# Substitutions in a minibinder against a POTRA domain-containing protein

The target was a POTRA domain-containing protein from Comamonadaceae.

Target sequence: MPKSCPEKKKYRVLLKRAALAIALIVGGWYFVTPTYDRSHYSPRRVYRLDYYEASWLQRLTHMDMRYPHVIRLYRVEPRTLLGTSDVVDLWINGQLYWYLNPPMNKVRVGRDVVFENIPPECADCPPLTDAEIMP

Starting binder sequence: DDLEEIVTKIKKIMLKAMASEIKRMKKDLKAVSKAYKENPNEYTKQRLEELKRFLKKAQRRFRYFQIFFYLFVVILQ

Modelled complex:
């Protein structure tokens, strides 16, 4: 009865436990983590909207939505999170508006997402054109 | 053994749900494609490209999950 037989069995059990732990961590992370979709920069690139597909967990609680997403608004420099939307359906929330000309000072995505009190990108710049507001 | 059977059941449920999602997305893409053909404009074009992107990502996720579950079952044996 060589000592190598018991050690090989221990090694295989440890390997299986490690593989299972890794799989559970990866699976759990994927299940609860929203997936990056795309970004849109403001006309002067001071702000950025990041769109994330809802996680599997979020999808389960919003099964009435076709394309559930979460939208985050950032200031680019320094990188600062300015706001996060609820889970919204991009099927009905398709149009982005940069209403950054005073006094509006907001960013809108469709009907259901509004980020209020967003300062103009540049105090002494010309107003944004209609094409810049609605790209 | 019993763990492998449980994982296989979870695999079937998850992959079936993902396949159903892809089927719905294909119907949505068909509808948006028809809308673009009937009224070509920048909005309908952007919606079409958006749905194409969503479907491609969903199909990629489905493929990755199939591989993940296959390897997971192999490792447990």
């Amino acid at each position: 009865m060589p000592k190598s037989c018991p050690e090989k069995k221990k090694y295989r059990v440890l390997l299986k436990r490690a593989a299972l732990a890794i799989a559970l961590i990866v699976g759990g992370w994927y299940f609860v983590t929203p997936t990056y979709d795309r970004s849109h920069y403001s006309p002067r690139r001071v702000y950025r909207l990041d769109y994330y597909e809802a996680s599997w967990l979020q999808r389960l609680t919003h099964m009435d939505m076709r394309y559930p997403h979460v939208i985050r608004l950032y200031r680019v420099e320094p990188r600062t999170l300015l706001g996060t939307s609820d889970v919204v359906d991009l099927w009905i929330n398709g149009q982005l508006y940069w209403y950054l000309n005073p006094p509006m000072n907001k960013v809108r995505v469709g009907r259901d997402v509004v980020f209020e009190n967003i300062p103009p990108e540049c105090a002494d710049c010309p107003p944004l054109t209609d094409a810049e507001i609605m790209p | 053994d019993d763990l492998e059977e449980i994982v296989t059941k979870i695999k079937k449920i998850m992959l079936k749900a993902m396949a159903s999602e892809i089927k719905r997305m294909k119907k949505d893409l068909k509808a948006v494609s028809k809308a673009y053909k009937e009224n070509p404009n920048e909005y309908t074009k952007q919606r079409l490209e958006e749905l194409k992107r969503f479907l491609k990502k969903a199909q990629r996720r489905f493929r990755y999950f199939q591989i993940f579950f296959y390897l997971f079952v192999v490792i447990l044996q």

All structures and binding effects were computed rather than measured, and may be mistaken.

## Trial 1: Asp28→Tyr and Arg53→Trp

Asp28→Tyr in binder helix 1 and Arg53→Trp in helix 2 gave a large predicted loss. Asp28 had formed a salt bridge with target Arg66 and a hydrogen bond with target Tyr67, while Arg53 had paired with target Asp37. The variant could not be placed reliably, perhaps because bulky, uncharged rings cannot preserve such ion pairs.

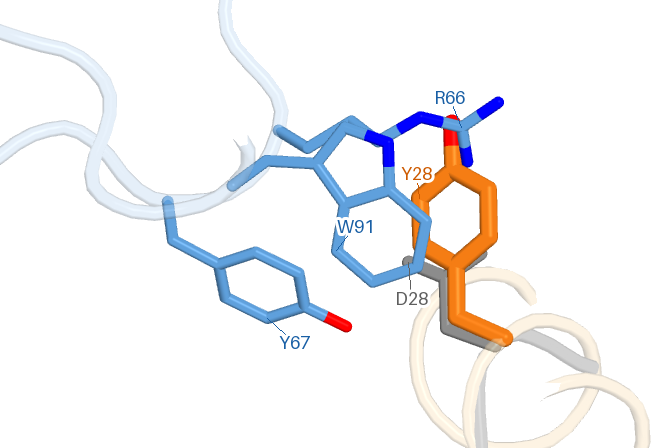
Asp28→Tyr laid onto the earlier pose, with the old side chain gray, the new one orange, and target Arg66, Tyr67 and Trp91 blue. Dashes in these pictures mark polar contacts in a single prediction; only those that persist from model to model count as bonds in the text.

## Trial 2: Phe54→Arg and Leu76→Met

Phe54→Arg with Leu76→Met, both in helix 2, scored far below the parent sequence. Phe54 had rested against target Tyr67 and His69, and the Leu76 backbone had hydrogen-bonded to target Lys16. No dependable complex emerged. Since methionine retains that backbone, replacing the aromatic ring with a charge seemed the likelier cause.

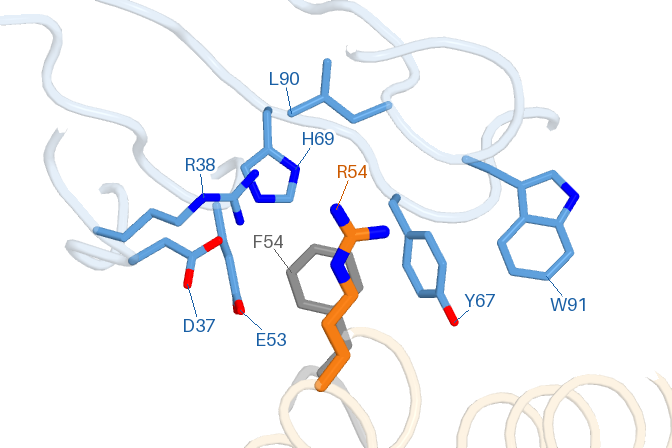
Phe54→Arg near target Tyr67, His69 and Leu90.

## Trial 3: Glu21→Lys and Phe54→Tyr

Glu21→Lys with Phe54→Tyr was predicted to be deleterious. Glu21, in helix 1, had formed a salt bridge with target Arg59, which lysine would be expected to repel. The binding geometry was uncertain, so the effect of the added tyrosine hydroxyl could not be traced.

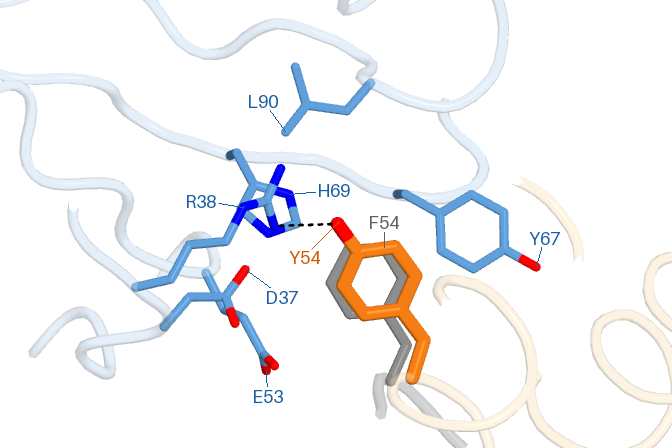
Phe54→Tyr near target Asp37, Tyr67 and His69.

## Trial 4: Val32→Arg and Phe54→Tyr

Val32→Arg with Phe54→Tyr made a poorer predicted binder. Val32, in helix 1, had offered a compact hydrophobic surface to target Trp91. A long, charged arginine may have fitted less well, but without a trustworthy pose neither substitution could be singled out.

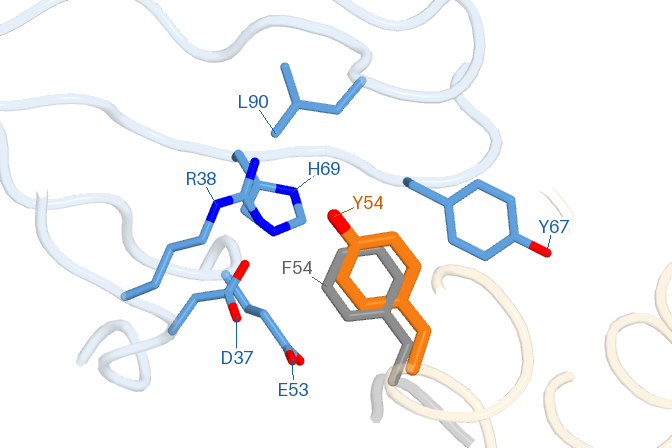
Phe54→Tyr with target Arg38, Glu53, Tyr67 and His69.

## Trial 5: Ala31→Glu and Glu50→Asn

Ala31→Glu with Glu50→Asn came out far ahead in the prediction, and the variant became the parent sequence. In helix 1, Glu31 lay against target Trp91, whereas alanine had made no lasting contact. In helix 2, Asn50 gave up a salt bridge to target Arg38 and only grazed the surface.

Binder Phe54 also reached target Leu90 and binder Lys57 paired with target Glu53, although some hydrogen bonds to the target backbone disappeared. The gain may have reflected the longer side chain at 31, this wider adjustment, or both.

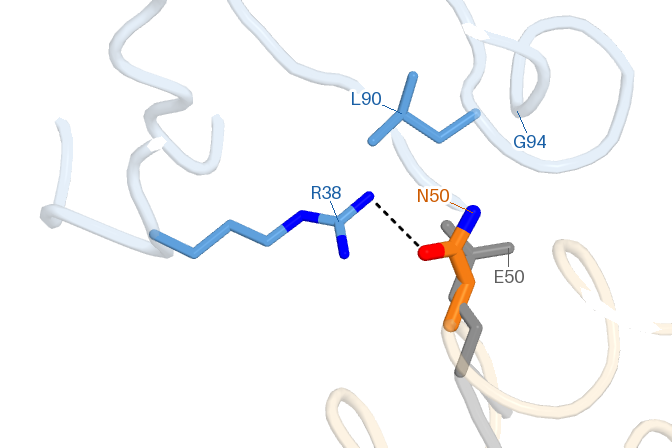
Glu50→Asn near target Arg38, Leu90 and Gly94.

## Trial 6: Glu42→Ala and Arg53→Phe

Glu42→Ala with Arg53→Phe was predicted to be neutral and was not kept. Ala42, early in helix 2, replaced glancing contacts with packing against target Met134. Phe53 still lay against target Asp37 and Arg38. Losing the salt bridge to the former may have been offset by removing a like charge near the latter.

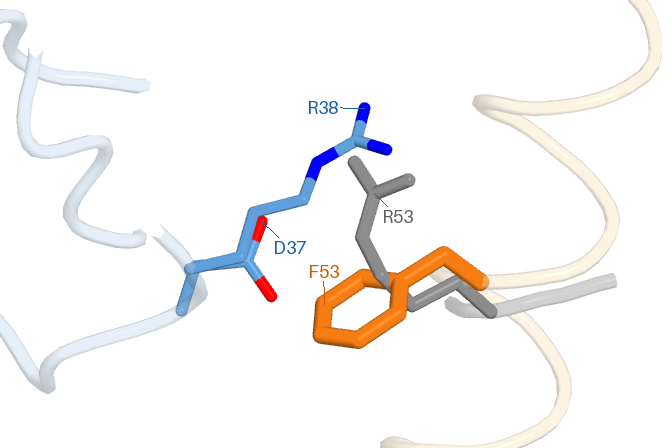
Arg53→Phe beside target Asp37 and Arg38.

## Trial 7: Arg53→Gln and Phe54→Tyr

Arg53→Gln with Phe54→Tyr scored below the parent sequence. Gln53 lost arginine's contacts with target Asp37 and Arg38, while Tyr54 hydrogen-bonded to both. Every variant carrying Tyr54 had fallen behind, suggesting that the hydroxyl did not repay the cost of shedding water, though it was never tested alone.

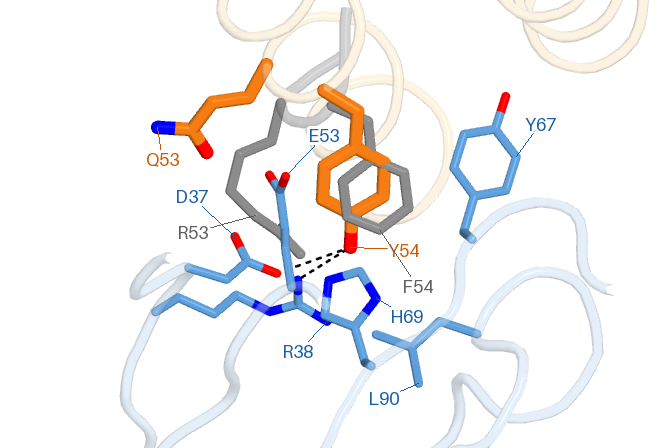
Arg53→Gln and Phe54→Tyr near target Asp37, Arg38, Tyr67 and His69.

## Trial 8: Arg47→Lys and Asn50→Gly

Arg47→Lys with Asn50→Gly scored level with the parent sequence, which was retained. Lys47, in helix 2, preserved arginine's packing against target Trp91 and its hydrogen bond to that residue's backbone. The binder shifted, and the Gly50 backbone bonded to target Tyr67 as binder Met25 and Asp28 released it, possibly an even exchange.

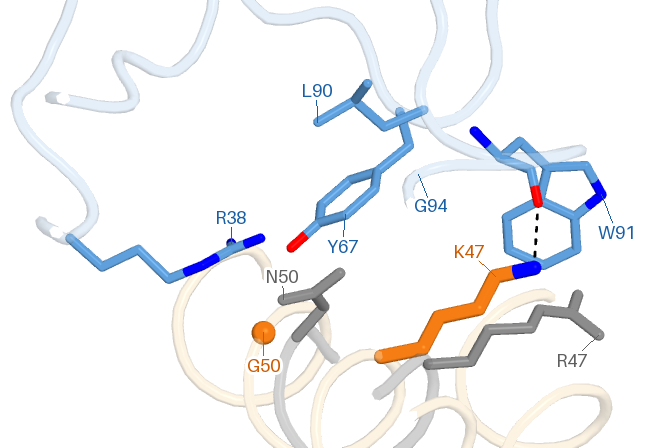
Arg47→Lys and Asn50→Gly near target Arg38, Tyr67 and Trp91.

## Trial 9: Arg61→His and Tyr64→Phe

Arg61→His with Tyr64→Phe, both in helix 2, produced a large predicted gain, and both were carried forward. Arg61 had paired with target Glu53 but sat near the positive target Arg59. His61 hydrogen-bonded to target Tyr30 and Glu53 and nestled against Tyr30, Thr35 and Trp56. Phe64 also met target Tyr30, whereas Tyr64 had lacked a stable partner.

A compact polar ring and a hydrophobic ring plausibly suited this aromatic patch while easing charge repulsion. Their contributions were not separated, and the gain came despite lost salt bridges from binder Glu21 and Lys57.

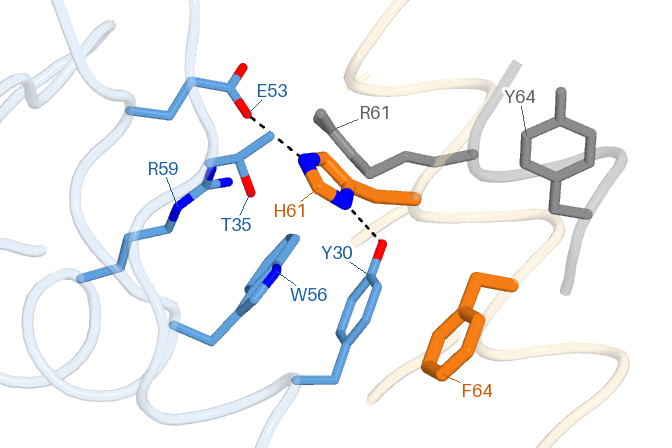
Arg61→His and Tyr64→Phe near target Tyr30, Glu53, Trp56 and Arg59.

## Trial 10: Met25→Leu and Lys57→Arg

Met25→Leu with Lys57→Arg left the prediction essentially unchanged, and neither was adopted. Leu25, in helix 1, kept methionine's hydrophobic contact with target Tyr67. Arg57, in helix 2, held the salt bridge to target Asp37, added one to Glu53, and hydrogen-bonded to His69 instead of the Tyr36 backbone. The extra polar contact brought no evident advantage.

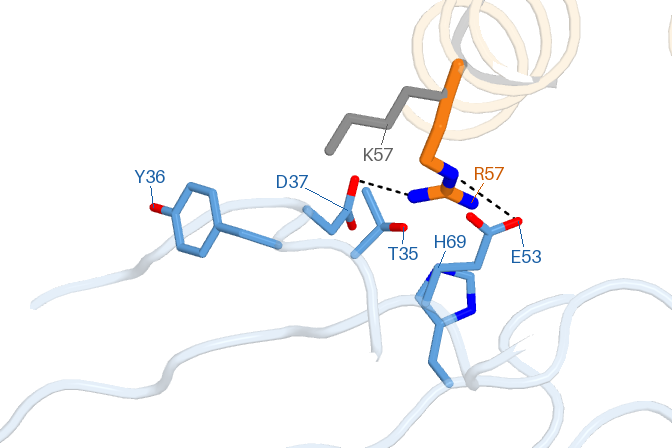
Lys57→Arg near target Asp37, Glu53 and His69.

## Trial 11: Asp28→Gln and His61→Tyr

Asp28→Gln with His61→Tyr came out far behind in the prediction. Gln28 touched target Arg66 but lost the salt bridge and the hydrogen bond to target Tyr67. Tyr61 stayed against target Tyr30 and Trp56 without histidine's hydrogen bonds, and the binder moved. Either loss of polar pairing could have been responsible.

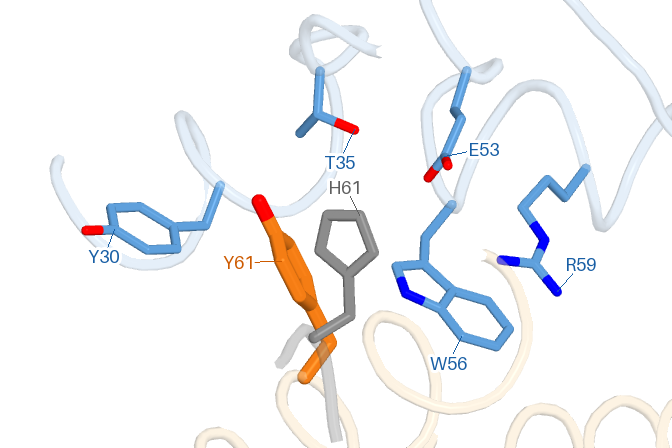
His61→Tyr near target Tyr30, Glu53 and Trp56.

## Trial 12: Asp28→Leu and Arg53→Tyr

Asp28→Leu with Arg53→Tyr was predicted to be strongly deleterious. Neither replacement could maintain the earlier salt bridges to target Arg66 and Asp37, and no reliable arrangement was found. An aromatic residue at 53 had been tolerated in trial 6, so removing the Asp28 carboxylate was the more probable cause.

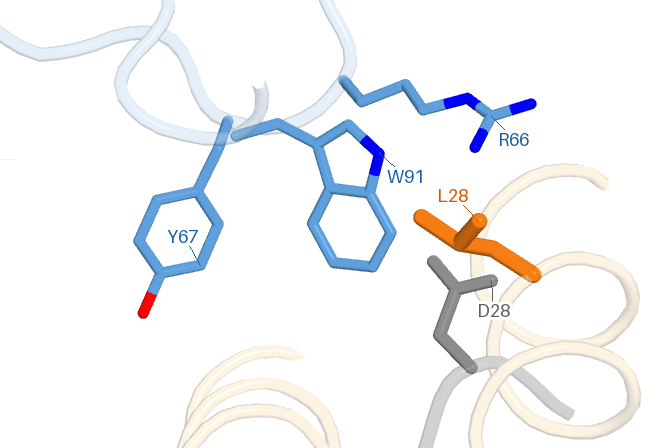
Asp28→Leu near target Arg66, Tyr67 and Trp91.

## Trial 13: Met25→Glu and Leu51→Lys

Met25→Glu with Leu51→Lys made a much poorer predicted binder. Both original residues had leaned on target Tyr67, and Leu51, in helix 2, also on Trp91. In the altered pose, Glu25 only brushed target Arg59, while Lys51 bonded to the target Arg66 backbone and still touched Trp91. The charges probably disrupted hydrophobic packing around these rings.

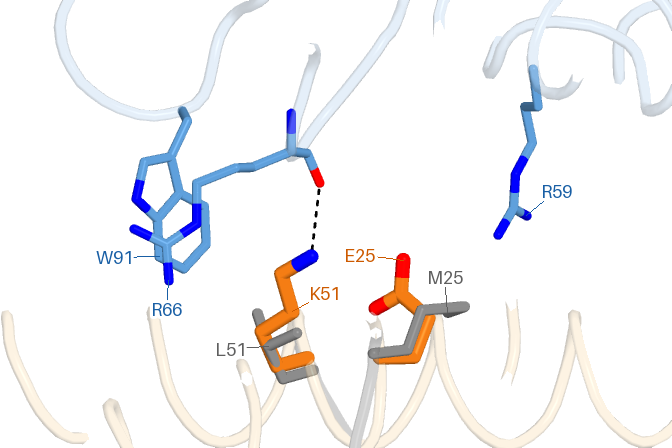
Met25→Glu and Leu51→Lys near target Arg59, Arg66 and Trp91, with the old binder laid onto the new pose.

## Trial 14: Met25→Leu and Asp28→Glu

Met25→Leu with Asp28→Glu scored far below the parent sequence. The complex was too uncertain to assign contacts, but Leu25 had been tolerated in trial 10, which pointed to Glu28. Glutamate keeps the charge and adds a methylene, so the site beside target Arg66 and Trp91 appeared sensitive to length.

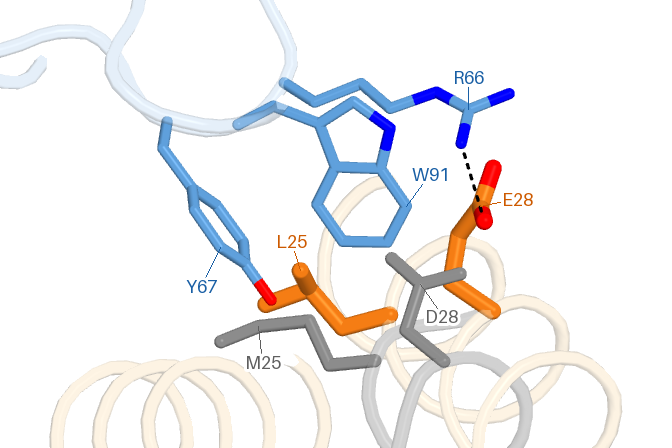
Met25→Leu and Asp28→Glu near target Arg66, Tyr67 and Trp91.

## Trial 15: Tyr43→Phe and Leu51→Asp

Tyr43→Phe with Leu51→Asp brought a large predicted loss. Position 43, in helix 2, lost only a marginal contact with target Gln95. Asp51 hydrogen-bonded to target Tyr67 but left Trp91, and the binder shifted, separating its Asp28 from both rings. As in trial 13, a charge seemed a poor replacement for leucine.

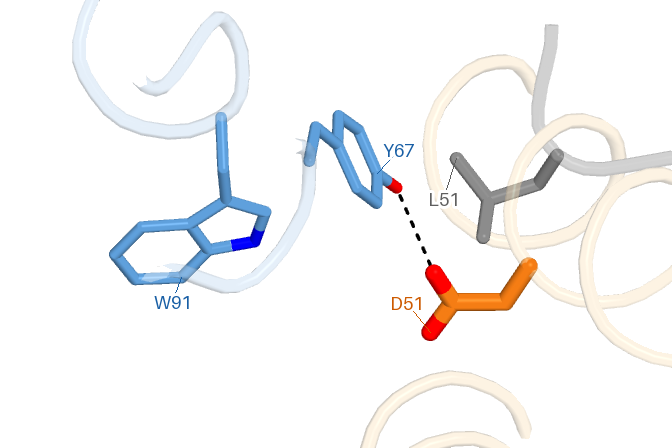
Leu51→Asp beside target Tyr67 and Trp91.

## Trial 16: Arg24→Met and Lys57→Gln

Arg24→Met with Lys57→Gln was predicted to be neutral, and the parent sequence stood. Met24, in helix 1, lost a hydrogen bond to the target Arg66 backbone but also removed a like charge near it. Gln57 lay against target Thr35 and Glu53 without bridging to Asp37, suggesting that this ion pair was dispensable.

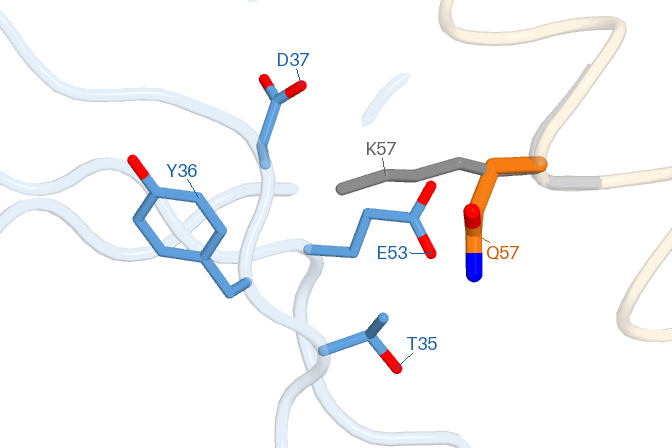
Lys57→Gln near target Thr35, Asp37 and Glu53.

## Trial 17: Gln46→Ser and Lys57→Ile

Gln46→Ser with Lys57→Ile came out about even in the prediction and was set aside. Ser46, in helix 2, lost a faint contact with target Pro135. Ile57 rested against target Asp37 with none of lysine's polar bonds, again implying that position 57 did not need a charge.

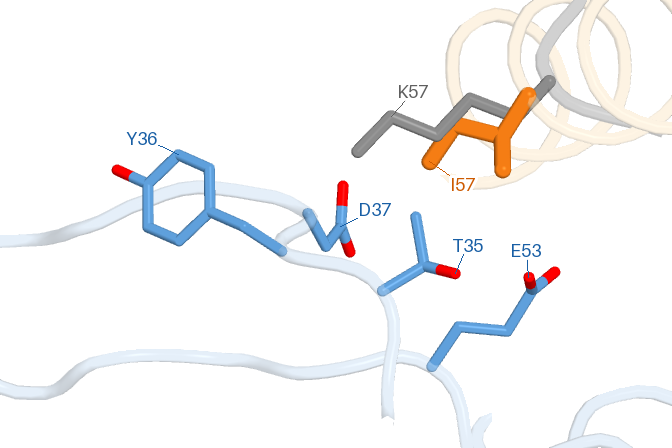
Lys57→Ile near target Tyr36, Asp37 and Glu53.

## Trial 18: Glu21→Leu and Ala58→Ser

Glu21→Leu with Ala58→Ser was predicted to be beneficial and gave the new parent sequence. Glu21 had by then only skimmed target Arg66, whereas Leu21 settled among target Trp56, Arg59, Leu60 and Met63. In helix 2, Ser58 touched target Trp56 and hydrogen-bonded to Arg59, where alanine had made no persistent contact.

Binder Met14 and Ile22 also gained packing, while binder Met25 and Asp28 lost interactions with target Tyr67. Better coverage of the largely hydrophobic Trp56 patch may have outweighed those losses, though neither substitution was isolated.

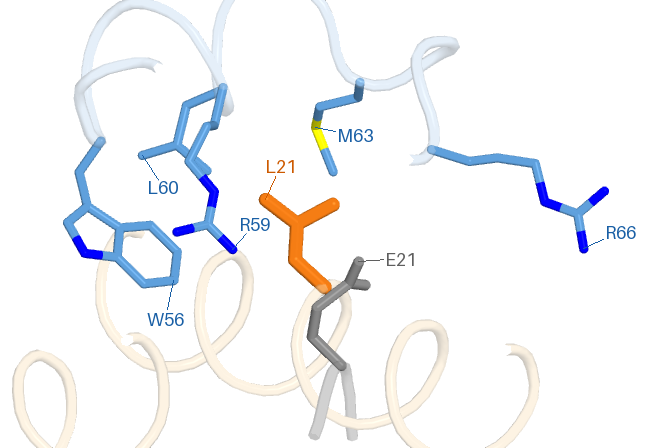
Glu21→Leu near target Trp56, Arg59, Leu60 and Met63.

## Trial 19: Arg47→Met and Arg60→Glu

Arg47→Met with Arg60→Glu scored about the same as the parent sequence and was not retained. Hydrogen bonds from binder Arg47 and Tyr43 to the backbone of target Trp91 and Ile92 were lost, apparently at little cost. Position 60, in helix 2, had no consistent target contact with either charge.

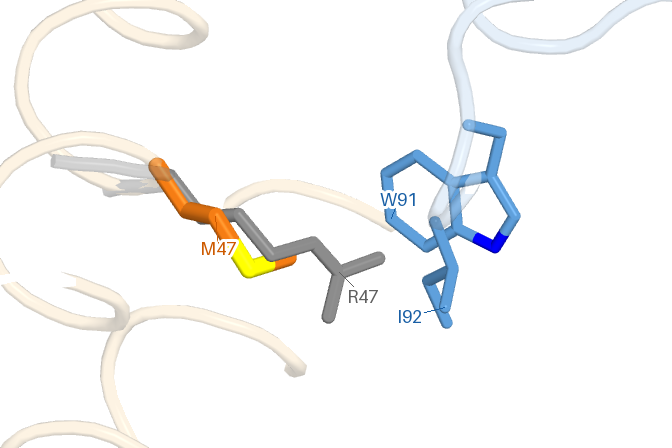
Arg47→Met beside target Trp91 and Ile92.

## The resulting design

The best design came from trial 18 and scored far above the start. It carried Glu21→Leu, Ala31→Glu, Glu50→Asn, Ala58→Ser, Arg61→His and Tyr64→Phe.

Final binder sequence: DDLEEIVTKIKKIMLKAMASLIKRMKKDLKEVSKAYKENPNEYTKQRLENLKRFLKKSQRHFRFFQIFFYLFVVILQ

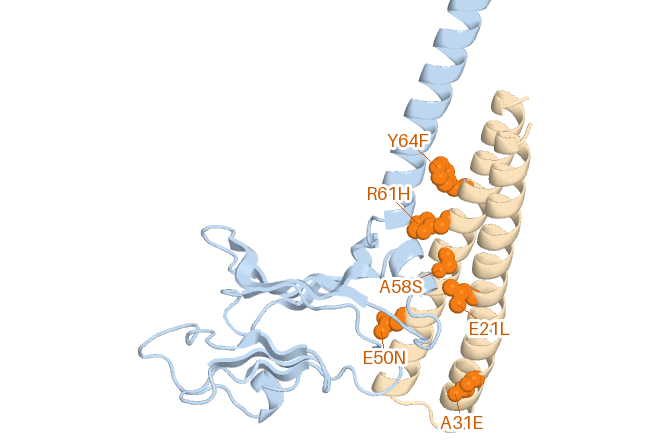
The final complex, with the target pale blue, the binder pale orange and side chains that differ from the start as orange spheres.

## What the predictions favored

Because substitutions came in pairs, these preferences remain inferences. Around target Arg66, Tyr67 and Trp91, the predictions favored a short, acidic aspartate at binder position 28, hydrophobic residues at 32 and 51, and phenylalanine at 54. Binder Glu31, introduced with the uncharged Asn50, ultimately paired with target Arg66 as well.

Around target Tyr30 and Trp56, they favored a binder with leucine at 21, a small polar serine at 58, histidine at 61 and phenylalanine at 64. Binder Phe65, Phe68, Phe72, Ile75 and Leu76 continued the hydrophobic contact along the target helix from Phe31 to Leu20, although this stretch was scarcely tested.

Binder positions 24, 47, 53 and 57 tolerated loss of their positive charge, so their polar bonds appeared secondary. The predictions argued against lengthening or neutralizing Asp28, placing either charge at 51, and replacing Phe54 with tyrosine or arginine.